# Side-chain edits in a minibinder against ribonuclease VapC

Target, bacterial ribonuclease VapC: MITAVDTNVVLDLFLGESPFHAESRDKLVEAYDAGAIVICDIVYAELVPRFGDRAALDGALRELNAVVSPIDTGIAYEAGLRWTRYRRSGGTRERILPDFLIGAHAIASADRFLTRDRRFFASYFPDLTMA

Starting minibinder: SEDRAIKFLIKVIKIMIKKLEKNPGYSDDYYAVADSNMKRLKELLKEYRKESSDNKKDKKKEIKEFEKEYKKLLKRFNKLVKKRKKQ

Here is the predicted structure of the unmutated complex.
């Protein structure tokens, strides 16, 4: 079982600023128990400010058995198609493209996706299995 | 399985303690999360010990190893909390 994980779920584990800490922790424990955890380049980049240096971030990912799996042009193209549909349906969030890249990566690279924004991903990625 | 949850939580706590040892200026919320994870680990160890009372010597040895790790992490965390209070 390969679980793709969104940035906020990883941050919930380490930051204590979220009422979702315990839920995200328990879901990450289950994902760890079920097999491998993967993150894409976007998630990796979003984690960087919270770890202080690269050795700390890479060490944390290694301890969680998490692998960074890159976004390729096939994933990027699929994200672009879904982002186009979002905008044509009236979507106005200017910084939403990273979420489409993360979702497209999850479909291509994992068996399921773990995120707090289940409604958004269910709407634009109905073919994505939610963890 | 409780042993896998314990292993994972030990790994998470180690990461958090290493970050605090490197930069003790993290927020009060970060210290609170680390404390919450320490308390959850203690709860899981207590539950695992209860289940192993009916079971094999191998589980009892594994529990003792987990408890040793918990005590090491707790000592390191308490030292960090003590230093923070002096600031």
């Amino acid at each position: 079982m390969i679980t793709a994980v969104d940035t906020n779920v990883v941050l919930d584990l380490f930051l204590g600023e979220s009422p979702f800490h315990a839920e995200s922790r328990d879901k990450l424990v289950e994902a760890y128990d079920a097999g491998a955890i993967v993150i894409c380049d976007i998630v990796y980049a979003e984690l960087v400010p919270r770890f202080g240096d690269r050795a700390a971030l890479d060490g944390a990912l290694r301890e969680l058995n998490a692998v960074v799996s890159p976004i390729d042009t096939g994933i990027a193209y699929e994200a672009g198609l879904r982002w186009t549909r979002y905008r044509r349906s009236g979507g106005t969030r200017e910084r939403i493209l990273p979420d489409f890249l993360i979702g497209a990566h999850a479909i291509a690279s994992a068996d399921r996706f773990l995120t707090r924004d289940r409604r958004f991903f269910a709407s634009y990625f109905p073919d994505l299995t939610m963890a | 399985s409780e042993d896998r949850a314990i292993k994972f939580l030990i790994k998470v706590i180690k990461i958090m303690i290493k970050k605090l040892e490197k930069n003790p200026g993290y927020s009060d919320d970060y210290y609170a999360v680390a404390d919450s994870n320490m308390k959850r680990l203690k709860e899981l160890l207590k539950e695992y010990r209860k289940e192993s009372s009916d079971n094999k010597k191998d589980k009892k040895k594994e529990i003792k190893e987990f408890e040793k790790e918990y005590k090491k992490l707790l000592k390191r965390f308490n030292k960090l909390v003590k230093k923070r209070k002096k600031q």

Every structure and outcome described here was predicted by computation, and none was measured in an experiment.

## Helix 1 at target Glu63, Leu13 and Phe14

The first mutant, K11E, scored below the starting design, which remained the template, the best design so far and the basis for the next edit. Lys11, on binder helix 1, had rested against Glu63 of the target. With glutamate there, the binder could not be placed reliably, so its new contacts were unknown. Repulsion between neighboring carboxylates was a plausible cause.

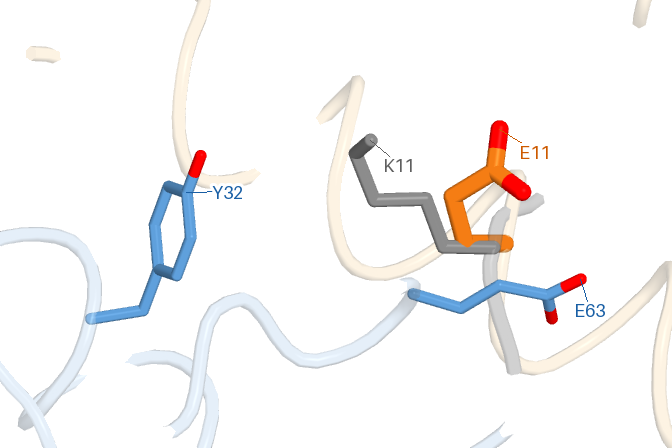
The K11E edit beside target Tyr32 and Glu63, with the old side chain in gray, the new one in orange and target residues in blue. Each close-up shows one of several predicted models, with close polar atoms joined by dashes; the discussion ignores those that don't recur across predictions.

V12I outperformed the template in silico and was carried forward. Binder Val12 had touched only target Leu13, whereas isoleucine reached Phe14 as well. Isoleucine keeps the branched shape of valine and adds one carbon, which probably filled this hydrophobic patch more completely. Elsewhere, binder Asn37 gained a hydrogen bond to target Arg25, binder Tyr30 shifted from target Leu15 to Gly16, and binder Ile15 lost contact with target Ala60.

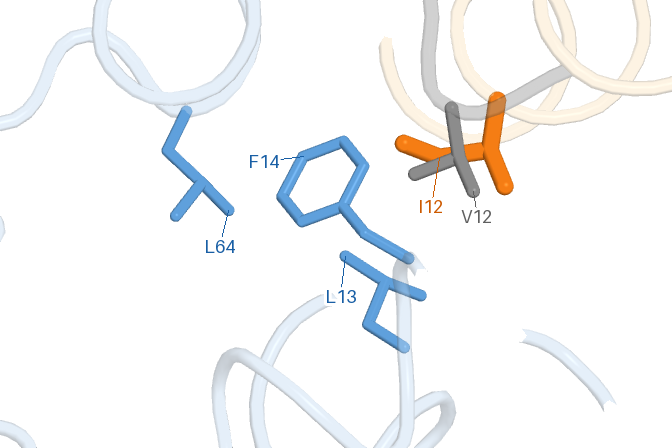
The V12I edit with target Leu13, Phe14 and Leu64.

## Helix 2 along the target's Gly16 loop and adjoining helix

The V33Y mutant was predicted to bind more tightly and became the template, with Ile12 retained. Val33, on binder helix 2, had lain against target Gly16 and His21. Tyrosine preserved those contacts, extended to Glu17 and formed a hydrogen bond with the backbone of Ser18. Loops often leave backbone groups exposed, and a flat ring tipped with a hydroxyl seemed well suited to covering this one while pairing with its polar atoms.

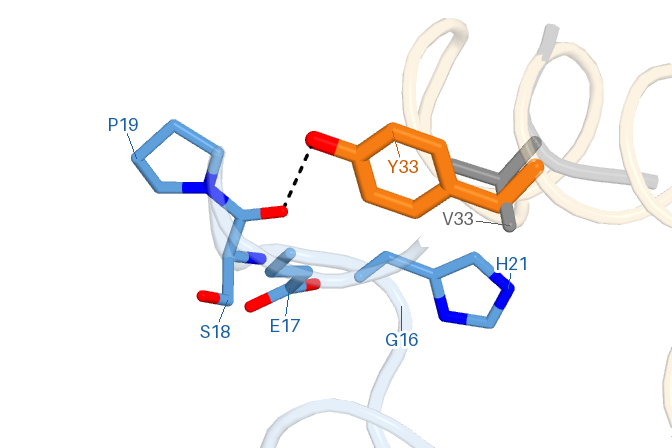
The V33Y edit with target residues Gly16 to Pro19 and His21.

R40Y was strongly disfavored by the calculation and was not kept. Binder Arg40 had lain against target Arg25, close to a like charge, but it had also formed a salt bridge with target Asp26. The tyrosine mutant gave no dependable model of the complex. Losing the salt bridge may have cost more than was gained by separating the positive charges.

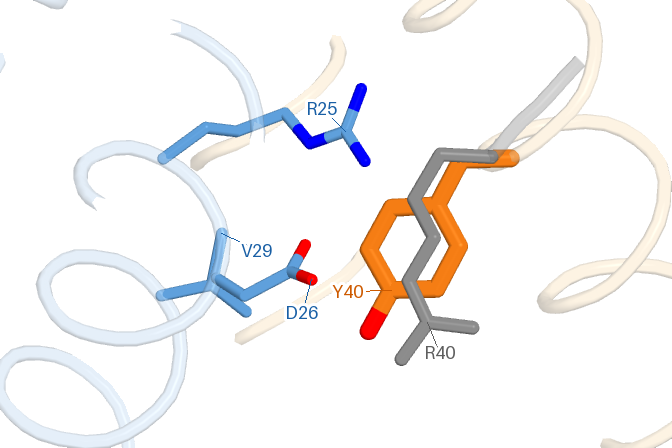
The R40Y edit near target Arg25, Asp26 and Val29.

## Both helices along the target helix from His21 to Asp33

L9Y scored far below the template. Leu9, on binder helix 1, had leaned on target Arg25, whose side chain offers a nonpolar stretch beneath its charged tip. Although aromatic rings can stack on arginine, this mutant had no well-defined position on the target. The space may have been too confined for a large, rigid ring.

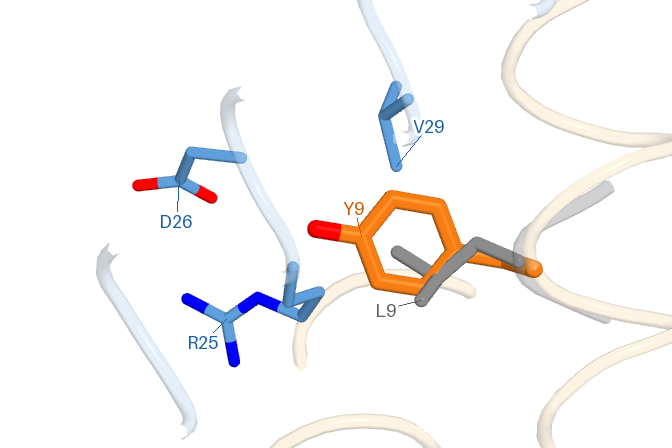
The L9Y edit with target Arg25, Asp26 and Val29.

The predicted effect of F8M was strongly negative. Binder Phe8 had occupied a hydrophobic site formed by target Leu28, Val29, Tyr32 and Leu64. Methionine is also nonpolar, but it is narrower and more flexible, and the modelled complex became uncertain. The site probably depended on the broad face of the ring as well as on its hydrophobicity, and Phe8 stayed in the template.

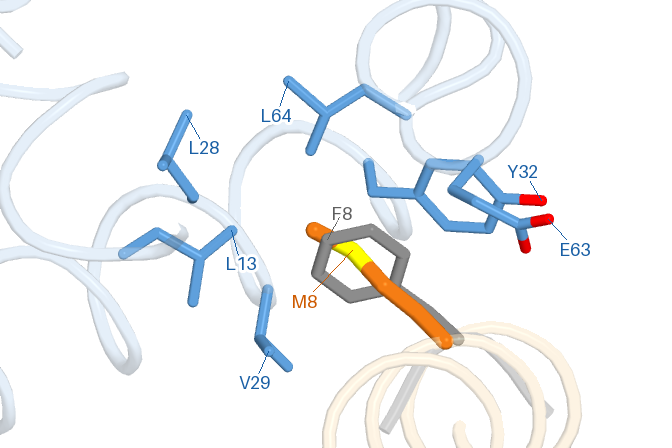
The F8M edit among target residues including Leu28, Val29, Tyr32 and Leu64.

N37R underperformed in silico by a wide margin and was dropped. Asn37, on binder helix 2, had made hydrogen bonds to target His21 and Arg25. No trustworthy contacts could be read for the mutant. Arginine was probably too long to reproduce the bonds of the short amide, and it would have brought another positive charge toward target Arg25.

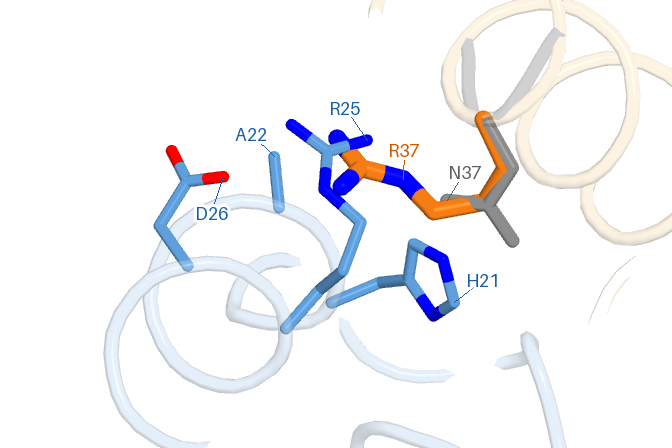
The N37R edit, laid onto the template's pose, with target His21, Ala22, Arg25 and Asp26.

A5K was strongly favored by the calculation and joined V12I and V33Y in the template. Ala5, near the start of binder helix 1, had touched only target Asp33. Lysine kept that contact, lay against target Val29 and formed a salt bridge with target Glu30. Both parts of the side chain probably contributed, with the hydrocarbon stem covering the valine and the amino group reaching an acid that alanine could not.

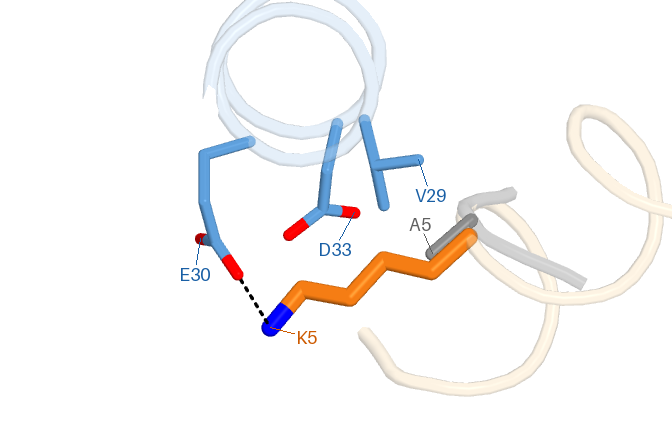
The A5K edit with target Val29, Glu30 and Asp33.

R40Y, repeated on the template that now contained Lys5, again scored far lower. This time the model could be interpreted: tyrosine still lay against target Arg25, but the salt bridge to target Asp26 was gone, as was a hydrogen bond from the backbone of binder Ser36 to target Arg25. New contacts from binder Arg4, Ile15 and Met16 to target Asp33, Phe14 and His21, respectively, did not compensate. Packing alone appeared insufficient at position 40.

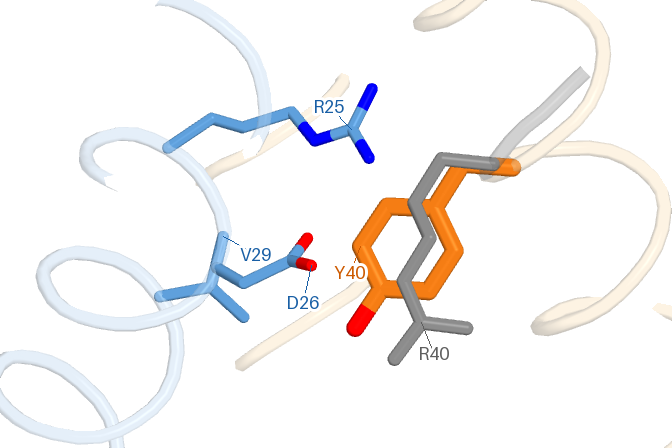
The R40Y edit beside target Arg25, Asp26 and Val29.

## Helix 2 away from the contact surface

K50E left the prediction essentially unchanged, and the template kept its lysine. Position 50 lay farther along binder helix 2, where neither side chain made a persistent contact with the target. The same charge reversal had been disfavored at binder position 11, which suggested that the location of a charge mattered more than the net charge of the binder.

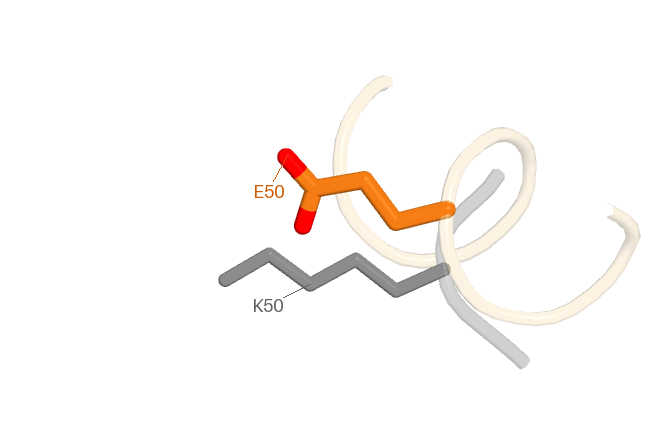
The K50E edit, with no target residue near enough to be drawn.

## Contacts around target His21 and Arg25

The N37Q mutant was predicted to bind much more weakly than the template. Glutamine carries the same amide with which binder Asn37 had bonded to target His21 and Arg25, but holds it one carbon farther out. Even this small extension left the binder without a reliable placement. Together with N37R, the result suggested that the position required the short reach of asparagine, since added charge could not explain both losses.

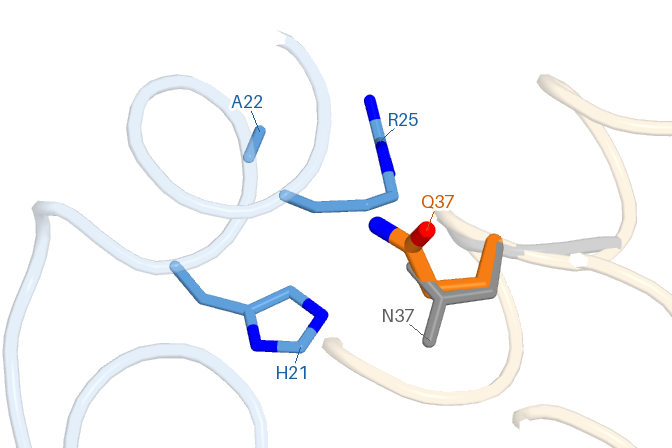
The N37Q edit, superimposed on the template's pose, with target His21, Ala22 and Arg25.

L9E had a large negative effect in the calculation and was discarded. Binder Leu9 had been in contact with target Arg25, so glutamate could in principle have formed a salt bridge, but no credible arrangement of the complex emerged. Both tyrosine and glutamate introduced polar groups at this position. Their shared outcome suggested that it needed a nonpolar side chain of moderate size, despite the charged neighbor.

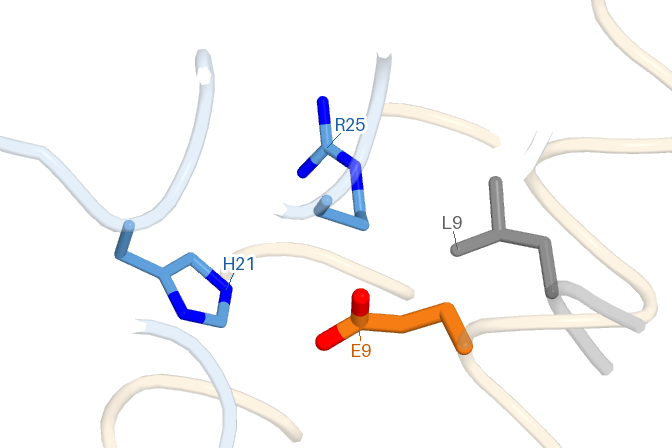
The L9E edit with target His21 and Arg25.

Y33L fell far below the template in silico. Binder Tyr33 had covered target Gly16 and His21 while bonding to the backbone of target Ser18, and with leucine the binding geometry was unresolved. Like the original valine, leucine has neither a ring nor a hydroxyl. Both aliphatic residues thus fared worse than tyrosine, although neither comparison separated the value of the ring from that of the hydrogen bond.

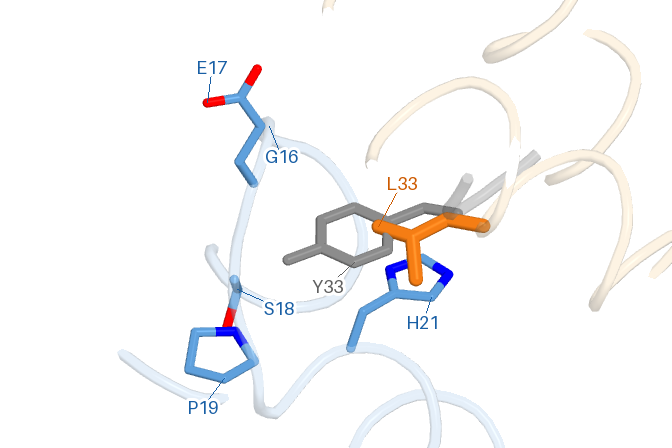
The Y33L edit beside target Gly16, Glu17, Ser18, Pro19 and His21.

The calculation heavily disfavored R40N. Asparagine only grazed target Arg25 and did not replace the salt bridge between binder Arg40 and target Asp26. The interface also rearranged: binder Leu9 lost target Arg25, binder Ile12 lost target Phe14, and binder Lys11 lost a hydrogen bond to the backbone of target Glu63. In exchange, binder Ile15 and Tyr30 engaged target Phe14, and binder Met16 met target His21. With a large and a small neutral replacement both disfavored, the length and charge of arginine seemed to matter.

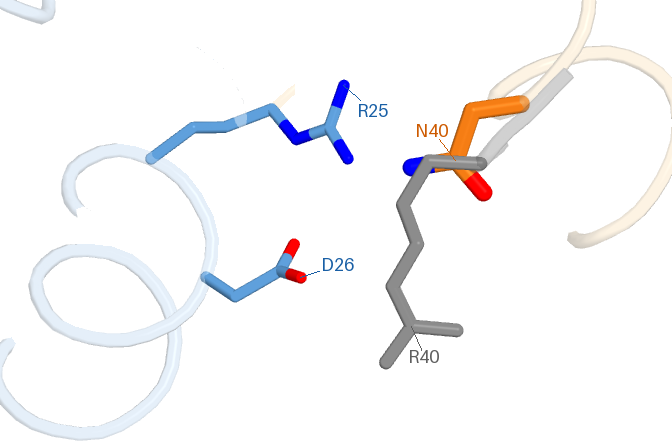
The R40N edit with target Arg25 and Asp26.

## The hydrophobic patch at target Leu13 and Phe14

I12V, which restored the starting residue, substantially underperformed the template in silico. Valine held on to target Leu13 but no longer reached Phe14, and the adjacent binder Lys11 lost both its salt bridge to target Glu63 and its hydrogen bond to that residue's backbone. The reversal agreed with the earlier gain from V12I and suggested that one extra carbon also helped to seat the neighboring polar contacts.

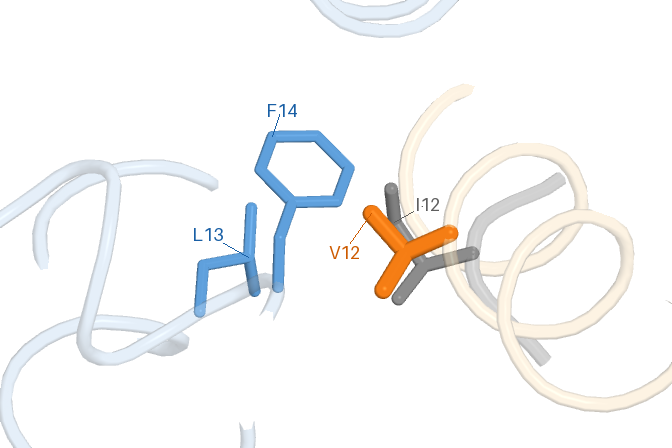
The I12V edit with target Leu13 and Phe14.

With I12F, the binder was predicted to bind far more weakly. Binder Ile12 had fitted against target Leu13 and Phe14, whereas the phenylalanine mutant could not be positioned with any certainty. The ring was probably too bulky or poorly shaped for the space. Isoleucine, which had now scored above both a smaller and a larger hydrophobic residue, remained in place.

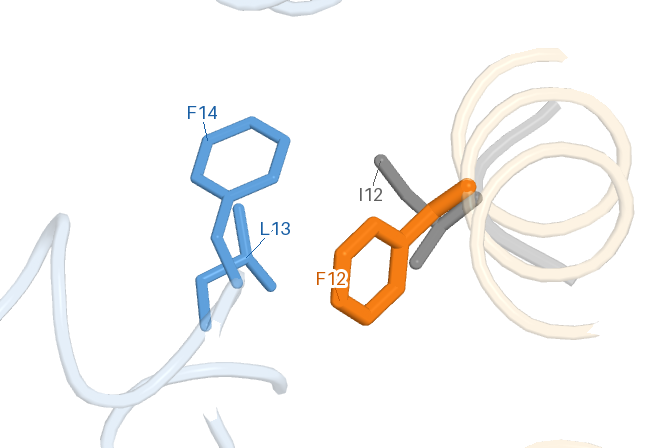
The I12F edit beside target Leu13 and Phe14.

## The binder's N-terminal end at target Asp33

R4I scored far below the template and was not adopted. Arg4, on binder helix 1, had lain against target Asp33, formed a salt bridge with it and donated a hydrogen bond to the backbone of target Tyr32. Isoleucine touched both residues but could make neither polar interaction. The loss suggested that this end of the target helix called for positive charge and hydrogen bonding in addition to surface contact.

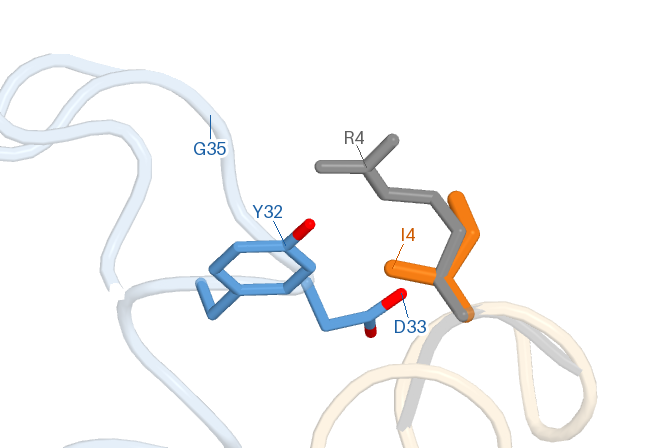
The R4I edit with target Tyr32, Asp33 and Gly35.

S1H scored about level with the template, which was left as it was. Ser1, at the binder's N terminus, had formed a hydrogen bond through its backbone to target Asp33, while histidine made only marginal contact with that residue. Chain ends are often mobile, so this bond may have contributed little.

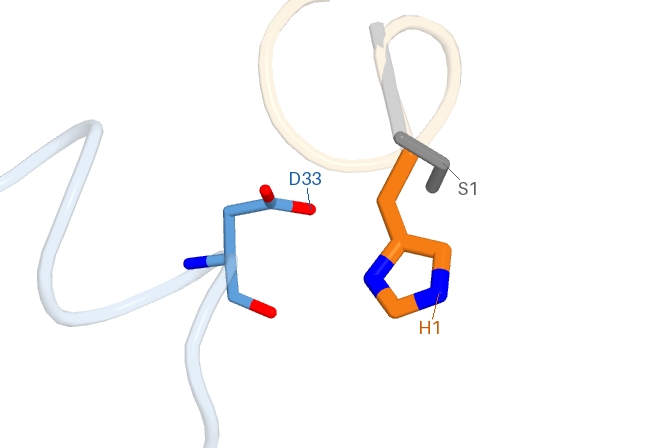
The S1H edit near target Asp33.

## The resulting interface

The best design carried A5K, V12I and V33Y, and it scored far above the starting minibinder, with a confidently modelled interface.

Final sequence: SEDRKIKFLIKIIKIMIKKLEKNPGYSDDYYAYADSNMKRLKELLKEYRKESSDNKKDKKKEIKEFEKEYKKLLKRFNKLVKKRKKQ

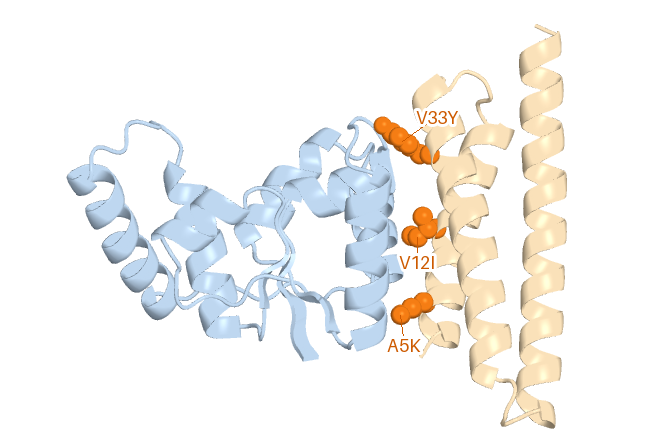
The final complex, with the target in pale blue, the binder in pale orange and the side chains changed by A5K, V12I and V33Y as orange spheres.

On binder helix 1, the predictions favored closely fitted hydrophobic residues flanked by positive charges. The center consisted of aromatic Phe8 against target Leu28, Val29, Tyr32 and Leu64, aliphatic Leu9 against target Arg25, and branched Ile12 against target Leu13 and Phe14. Around it, the long basic side chains of binder Arg4, Lys5 and Lys11 paired with target Asp33, Glu30 and Glu63, respectively.

On helix 2, they favored polar side chains with a particular reach: tyrosine at position 33 for the target loop around Ser18, a short amide at 37 for target His21 and Arg25, and arginine at 40 for target Asp26, despite the like charge nearby.

The calculations argued against acids at binder positions 9 and 11, aromatic rings at 9 and 12, valine at 12, loss of the ring at 8 or 33, longer side chains at 37, and neutral replacements for arginine at 4 or 40. The single edits at positions 1 and 50 made little difference, whereas within the interface even one carbon more or less could change the predicted binding greatly.